Side-chain changes in a minibinder against a bacterial metallopeptidase family protein

The target, a bacterial metallopeptidase family protein or possibly one domain of it: MLTEEQFEALIGEALDDLPPFFQEQMDNLVILLETWPSRHTLRRMGLPPGQTLLGLYSGIPLTERSHAYNLVPPDTITLYQGPIENAARDGDEGDHLARVRAEIRHTVVHEIAHHFGIDDDRLVELGAY

The starting binder, 85 residues long: MVVQLGDKEYVLRKSKPNIIVHVKIRNKDGDLLLVVFFTKEGVSFKLFQVPDDLSEKQREEIIKGLIPKEYVEILYEIAKENFLN

In silico complex, binder last:
Amino acid sequence: MLTEEQFEALIGEALDDLPPFFQEQMDNLVILLETWPSRHTLRRMGLPPGQTLLGLYSGIPLTERSHAYNLVPPDTITLYQGPIENAARDGDEGDHLARVRAEIRHTVVHEIAHHFGIDDDRLVELGAY
Amino acid sequence: MVVQLGDKEYVLRKSKPNIIVHVKIRNKDGDLLLVVFFTKEGVSFKLFQVPDDLSEKQREEIIKGLIPKEYVEILYEIAKENFLN
Repeated sequence: MLTEEQFEALIGEALDDLPPFFQEQMDNLVILLETWPSRHTLRRMGLPPGQTLLGLYSGIPLTERSHAYNLVPPDTITLYQGPIENAARDGDEGDHLARVRAEIRHTVVHEIAHHFGIDDDRLVELGAY
Repeated sequence: MVVQLGDKEYVLRKSKPNIIVHVKIRNKDGDLLLVVFFTKEGVSFKLFQVPDDLSEKQREEIIKGLIPKEYVEILYEIAKENFLN
């Protein structure tokens, strides 16, 4: 498995390669990096412990501010390093780093698309493919 | 950057892609419970492993149990000096 620092560098490269629409969504998002989804996360998503996630979009409903320093947190996409590297290793073509970077990009696009209800035709129009 | 406060270590990390600093708070099993985000505009909190329908007061009580307010203030000053300018 790559080091956390190496994986974060690939995240940066993948984000820089996103089409303009997706780059604009990054202004309102934070990428979090975890090694594996927790059992609680998998259960909450309806996934048995033998299944996993590559990424997860999490938005919190807007809440009214009640404290001077308690701003509304950003939406997040959590990327799961273990599952992503496993998915990239199962590929037959390209070097491992290029496949990991491509998998990160695909995961981010997929999570944004799912969150906004964007279908495949619209994804092509936005340059995701 | 690692910061020792009390008997705990807090790891300040620059988030991607924006200039936001964050600290993760975990339980002893390694599960993520809270992320604290530091920006030029202020501080925000994102709870994990909690019901979606908690009141603001309930959220505040949970956050207080996870990290002392004075530690949040110290970490914010460190984030401002080292990452946010």

The site centres on a target strand running from L29 to E34 and a loop carrying Y69, L71, P73 and P74, with charged helix residues around them. In the starting model, binder F37 lies against target V30, P73 and P74, while binder residues 43 to 46 follow the target loop. Binder R13 forms salt bridges with target E4 and E8, binder K24 and R26 with target E34, and binder D52 with target R44.

Every structure and every shift in binding described here is computed, and none has been measured. Each design alters the incumbent, meaning the best binder so far, and is compared with it.

Design 1 changes R to Q at position 26 and F to D at position 37. According to the prediction, it binds far worse than the incumbent. Both are strand positions: R26 paired with target E34, and F37 covered target V30, P73 and P74. The variant cannot be placed reliably on the target, so its contacts are unknown. Setting a carboxylate against a nonpolar patch is probably costly, and removing the arginine may add to that.

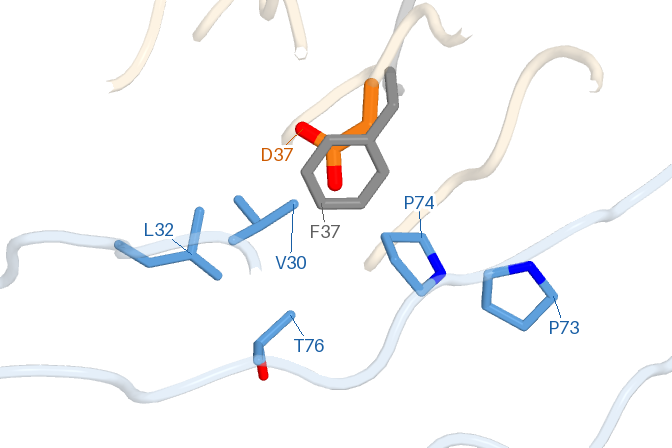
F to D at position 37 beside target V30, P73 and P74, with the old side chain gray, the new one orange and target residues blue. In every panel, a dashed line is a polar contact in that particular model; only those that persist from model to model count as bonds in the text.

Design 2 changes V to I at position 43 and Q to G at position 49, which is expected to keep affinity about the same. Strand residue V43 rested on target Y69 and shared a backbone hydrogen bond with target L71, whereas isoleucine only grazes them. Glycine gives up the hydrogen bond from loop residue Q49 to target H40. New contacts elsewhere, including binder H22 against target L32, may compensate. The incumbent stays.

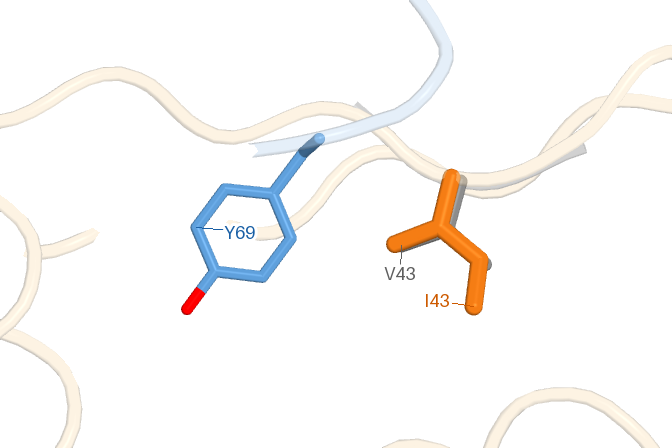
V to I at position 43, with target Y69.

After R to D at position 13 and I to F at position 20, design 3 is predicted to hold the target about as tightly as the incumbent does. Strand position 13 loses its salt bridges to target E4 and E8 and now puts a negative charge near E4. In the loop, phenylalanine settles against target V30 and P74, where isoleucine hardly reached V30. A loss and a gain may cancel, and neither change is kept.

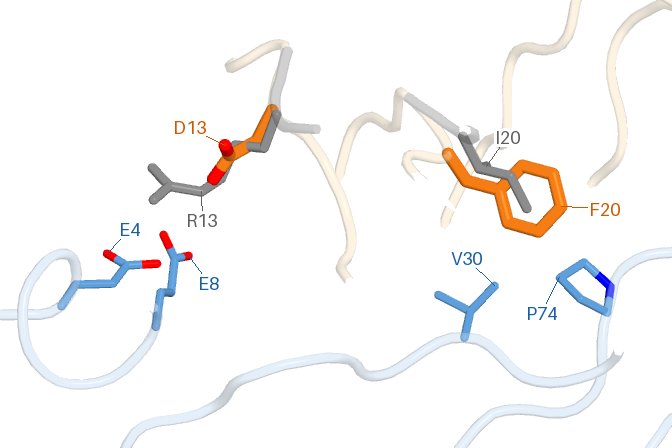
R to D at position 13 and I to F at position 20, with target E4, E8, V30 and P74.

Design 4 changes K to A at position 24 and V to Y at position 35, and the calculations indicate that this disfavors complex formation. Alanine cannot reproduce the lysine's salt bridge to target E34 or its hydrogen bond to the backbone of target L33. On the next strand, tyrosine adds bulk where valine just brushed target L32. With no trustworthy model of the complex, either could be responsible.

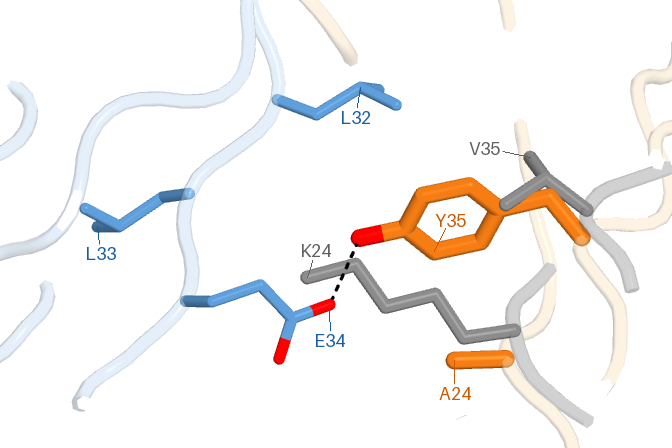
K to A at position 24 and V to Y at position 35, with target L32, L33 and E34.

Design 5 carries K to V at position 16 and F to P at position 37. Computationally, it compares very unfavorably with the incumbent. Loop residue K16 bonded to target I31 backbone to backbone, which valine could in principle also do. Proline removes the aromatic ring from target V30, P73 and P74 and tends to disrupt strands. It is the likelier cause, although the new binding geometry is uncertain.

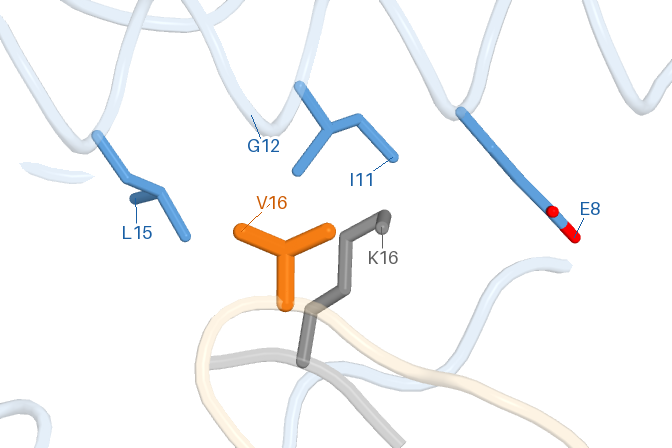
K to V at position 16, with target E8, I11, G12 and L15.

Design 6, with K to Q at position 46 and E to P at position 60, is predicted to bind worse than the incumbent. Strand residue K46 lay along target I60, P73 and T76 and donated a hydrogen bond to the backbone of target S58. Glutamine is shorter and uncharged. Binder E60 only skimmed target S66 and H67, but proline could distort its helix. No dependable pose is available to separate these explanations.

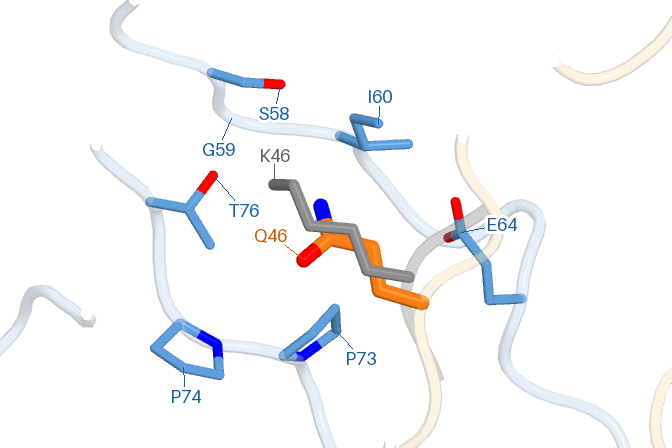
K to Q at position 46, with target S58, I60, P73 and T76.

In design 7, introducing F to H at position 37 and E to V at position 41 sharply lowers predicted affinity. Loop residue E41 had only marginal contact with target L71, so suspicion falls on position 37. Histidine keeps a ring, but a smaller, more polar one that may suit target V30, P73 and P74 poorly. The new contacts cannot be assigned.

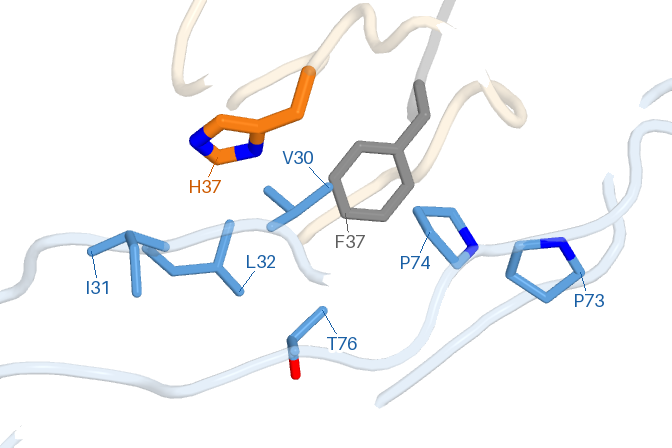
F to H at position 37, with target V30, L32, P73 and P74.

After F to N at position 37 and E to K at position 60, design 8 is expected to hold the target more loosely than the incumbent does. Asparagine offers a small polar amide to the nonpolar patch that phenylalanine covered, while lysine reverses a charge at the fringe near target S66 and H67. The pose is unresolved, but lost hydrophobic contact is again plausible.

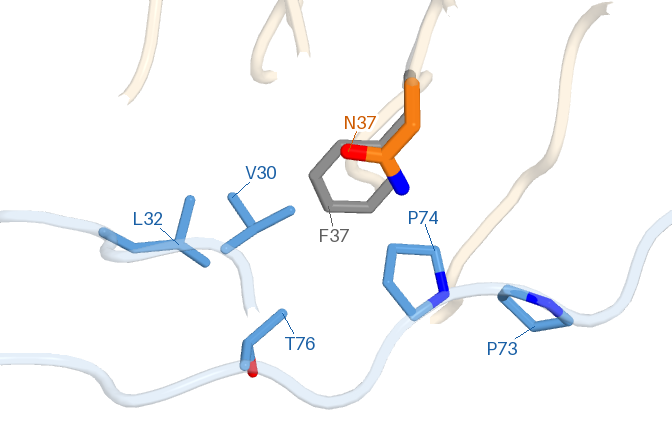
F to N at position 37, with target V30, P73, P74 and T76.

Design 9 changes G to D at position 42 and E to Q at position 60, which the calculations find roughly neutral for complex formation. Strand position 42 trades a faint contact with target L71 for one with N70, and position 60 loses its slight contact with the target. Binder V43 and S44 also ease off target Y69 and L71, respectively. This edge appears tolerant, and the incumbent is unchanged.

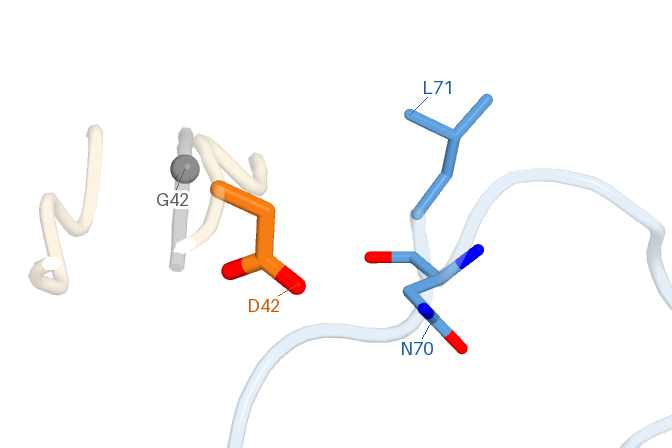
G to D at position 42, with target N70 and L71.

Design 10 carries F to R at position 45 and K to F at position 46, and its computed binding falls far short of the incumbent's. F45 leaned on target Y69 and N70, and arginine brings a charge to that spot. Phenylalanine at 46 cannot donate the lysine's hydrogen bond to target S58. Exchanging aromatic and charged character along this strand may mismatch both positions, though the model gives no firm placement.

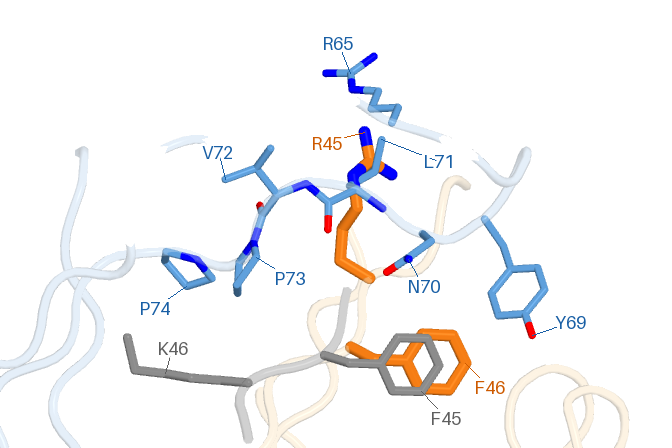
F to R at position 45 and K to F at position 46, laid onto the earlier design's pose, with target Y69, N70, L71 and P73.

Design 11 changes T to I at position 39 and D to N at position 52. The prediction has it binding far worse than the incumbent. Strand residue T39 scarcely met target L71, while loop residue D52 formed a salt bridge with target R44. Asparagine keeps the shape of aspartate without the charge, which suggests that the charge matters. An effect of the isoleucine cannot be excluded, and the variant's pose is unreliable.

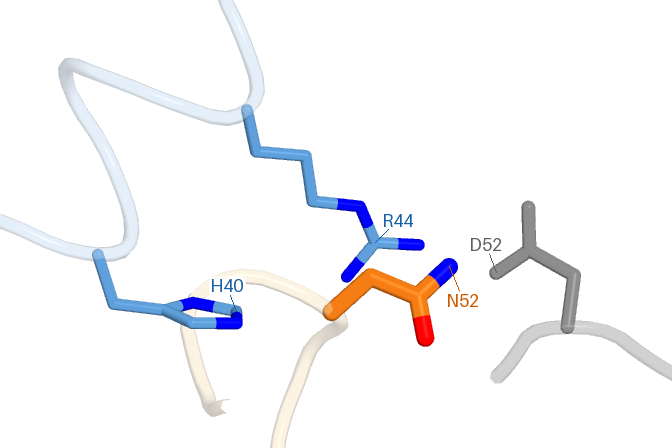
D to N at position 52, laid onto the earlier design's pose, with target H40 and R44.

In design 12, introducing P to G at position 17 and L to I at position 32 raises predicted affinity. Both are loop positions. Glycine gives up the proline's contact with target L15 and M26, and neighbouring K16 loses its backbone bond to target I31. Isoleucine sits against target E34 as leucine did. Binder H22 gains contact with target L32, and binder K46 with target S58. A more flexible loop might let the binder settle differently, but the contacts do not clearly explain the gain. Design 12 becomes the incumbent, with both changes carried forward.

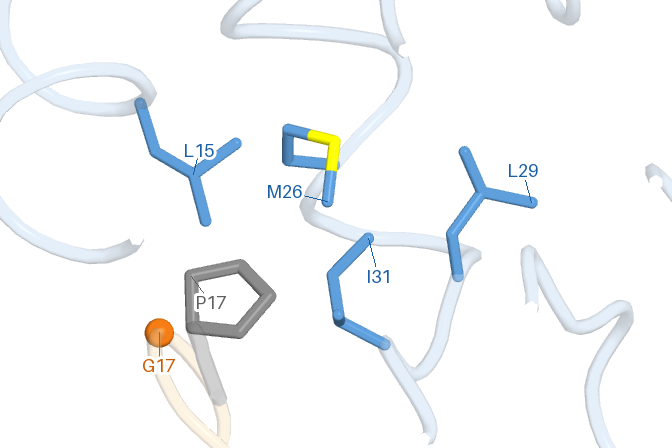
P to G at position 17, with target L15, M26, L29 and I31.

After H to E at position 22 and F to L at position 37, design 13 is modelled as holding the target far more loosely than the incumbent does. Glutamate puts a charge on the strand where histidine met target L32. Leucine is hydrophobic but lacks the broad, flat face that phenylalanine presented to target V30, P73 and P74. Both could hurt, and no credible pose emerges to tell them apart.

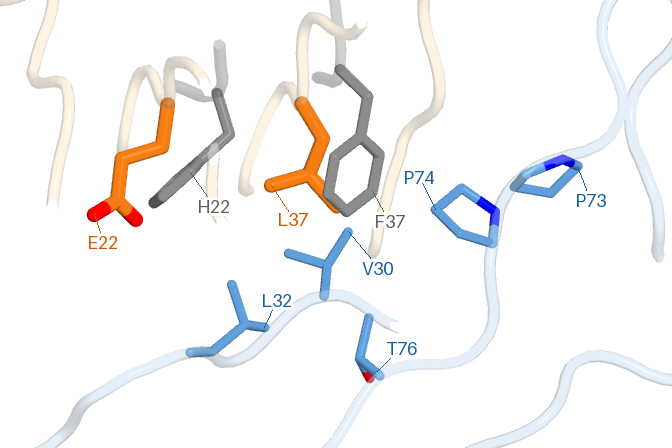
H to E at position 22 and F to L at position 37, with target V30, L32, P73 and P74.

Design 14 changes S to R at position 15 and I to P at position 19, and the calculations indicate that this favors complex formation. Serine made only glancing contact with target V30. Arginine reaches from the loop to form a salt bridge with target E8, lies along target I31 and hydrogen-bonds to its backbone. Proline meets target D27, where isoleucine had no lasting contact. The pose shifts, with binder K16 gaining a salt bridge to target D16 and binder K24 losing its bridge to target E34. Arginine's reach and charge offer a likely explanation, but proline may contribute. Both changes pass into the new incumbent.

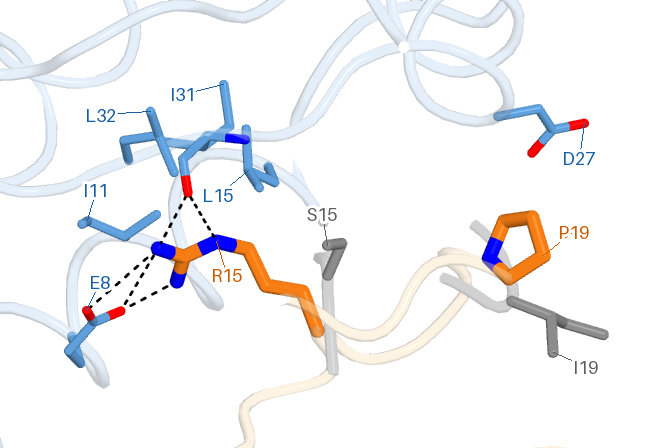
S to R at position 15 and I to P at position 19, with the old binder laid onto the new pose beside target E8, I11, D27 and I31.

Design 15 carries S to F at position 44 and Q to T at position 49. Computationally, it binds much less favorably than the incumbent. Strand residue S44 fitted against target L71 and P73, and phenylalanine extends to V72 and P74 as well. Threonine still touches target H40 but lacks the glutamine's hydrogen bonds to target S38 and H40. Binder K46 loses its hydrogen bond to target T76, and binder K16 its salt bridge. The added nonpolar contact apparently fails to repay these polar losses.

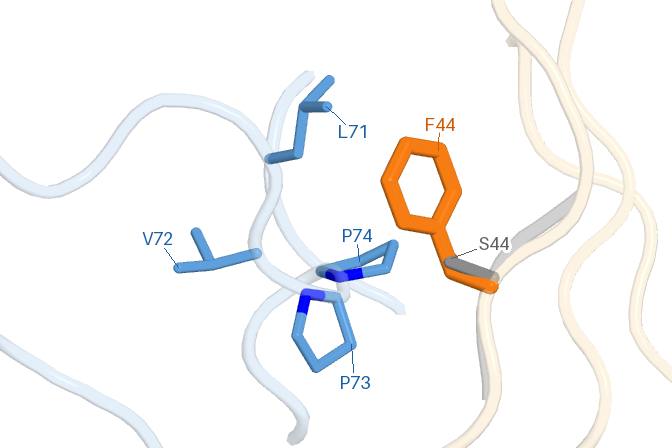
S to F at position 44, with target L71, V72, P73 and P74.

Design 16, with R to Y at position 13 and S to I at position 44, is predicted to bind far worse than the incumbent. Arginine lay against target E8, which tyrosine only brushes. Isoleucine keeps contact with target P73 but loses L71, and binder F37 comes away from target P73. Together with design 15, this suggests that bulk at position 44 disturbs its neighbours, though neither design isolates that change.

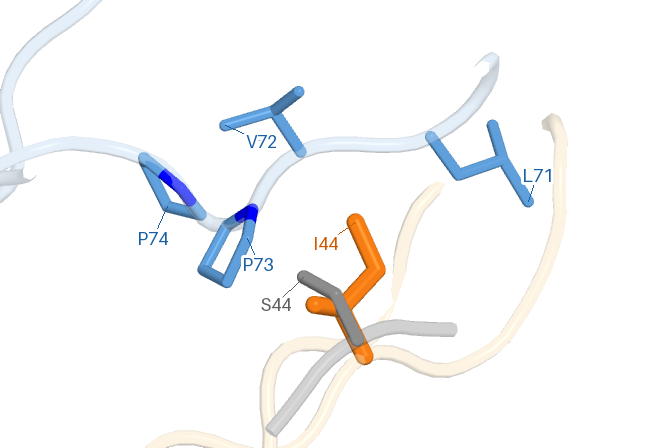
S to I at position 44, with target L71, V72, P73 and P74.

In design 17, introducing K to E at position 46 and D to L at position 52 greatly lowers expected affinity. Glutamate loses the lysine's hydrogen bonds to target S58 and T76 and is left with slight contact to target S58 and P73, probably because a carboxylate cannot act as the donor. Leucine gives up the salt bridge to target R44 and finds no stable partner. The cost of each cannot be separated.

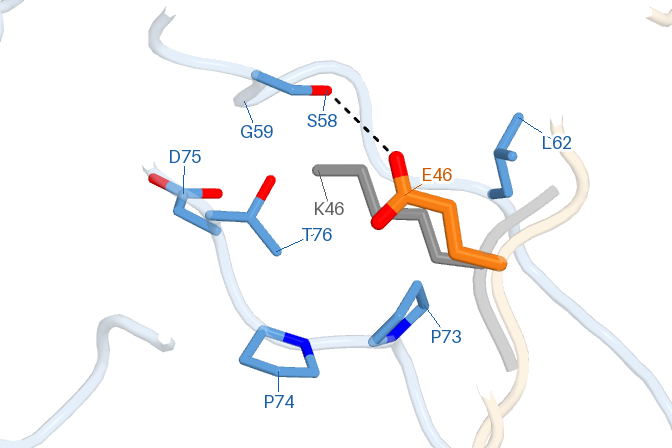
K to E at position 46, with target S58, P73, D75 and T76.

After K to D at position 24 and F to L at position 45, design 18 is predicted to hold the target more tightly than the incumbent does. K24 lay against target L32 and bonded to the backbone of target L33. Aspartate hardly reaches L32, but binder R26 takes over the bond to L33. F45 by now only grazed target P73, whereas leucine rests on target Y69, joined by binder V43. Better packing around that tyrosine may outweigh the losses, which include the K16 salt bridge, and the approach of binder D31 to the like-charged target E34. Both changes are kept, and this design becomes the incumbent.

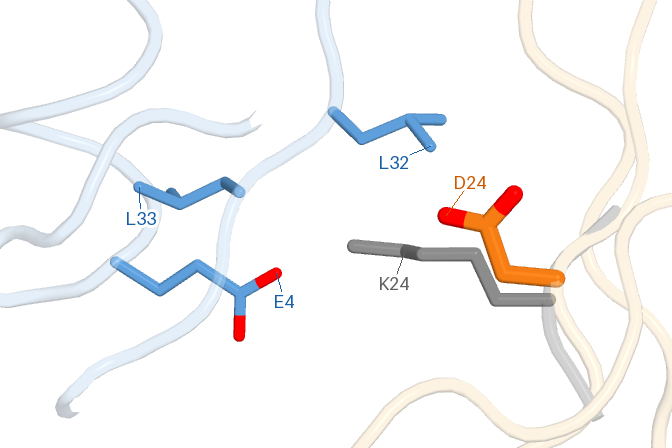
K to D at position 24, with target E4, L32 and L33.

Design 19 changes F to W at position 37 and E to I at position 41, which the calculations find strongly unfavorable for complex formation. Tryptophan covers target V30, P73, P74 and T76 as phenylalanine did, and isoleucine firms up a faint contact with target L71. However, binder K46 loses hydrogen bonds to target T76 and the S58 backbone, and binder R59 loses a salt bridge to target E64. The larger ring may push these polar partners out of alignment, though position 41 could share the blame.

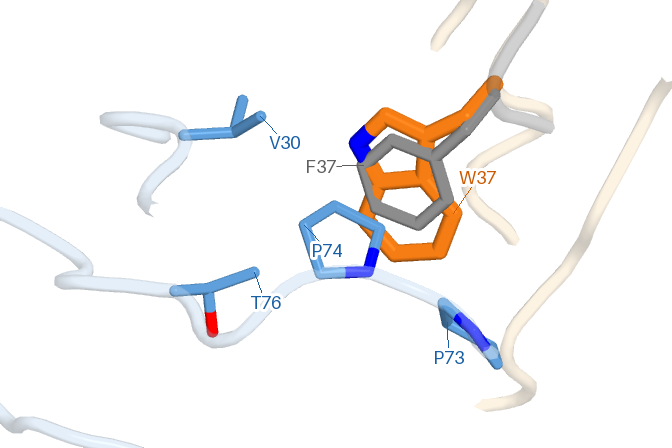
F to W at position 37, with target V30, P73, P74 and T76.

The best design overall is design 18: MVVQLGDKEYVLRKRKGNPIVHVDIRNKDGDILLVVFFTKEGVSLKLFQVPDDLSEKQREEIIKGLIPKEYVEILYEIAKENFLN

It is predicted to bind far better than the start, and its interface is modelled with confidence. It carries S to R at position 15, P to G at 17, I to P at 19, K to D at 24, L to I at 32 and F to L at 45.

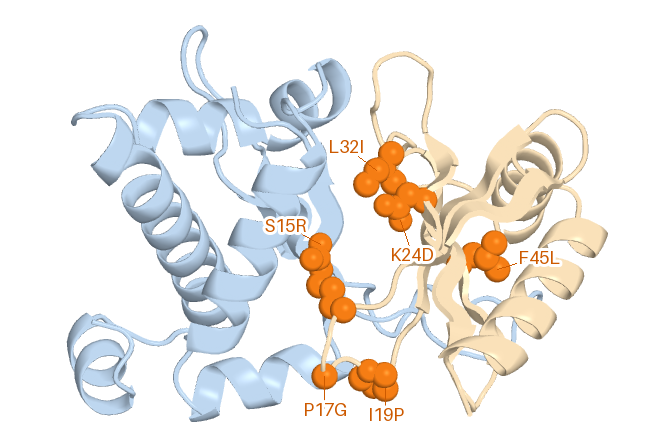
The whole final complex, with the target pale blue, the binder pale orange and side chains that differ from the start as orange spheres.

The predictions favor a closely fitted nonpolar centre with polar anchors around it, although the changes came in pairs and each position's role is inferred. Phenylalanine is preferred at binder position 37, over target V30, P73 and P74, since every design that replaces it fares worse, even with leucine or tryptophan. Nearby, the favored residues are a small serine at 44, leucine at 45 against target Y69 (tested together with aspartate at 24), and lysine at 46 to donate hydrogen bonds to target S58 and T76. Farther out, they are arginine at 15 for target E8 and I31 and aspartate at 52 for target R44, accompanied by glycine at 17, proline at 19 and isoleucine at 32.

The predictions argue against replacing the ring at 37, enlarging position 44, or removing the charges at 46 and 52. Extra hydrophobic bulk is best avoided wherever it costs the binder its hydrogen bonds and salt bridges to this target.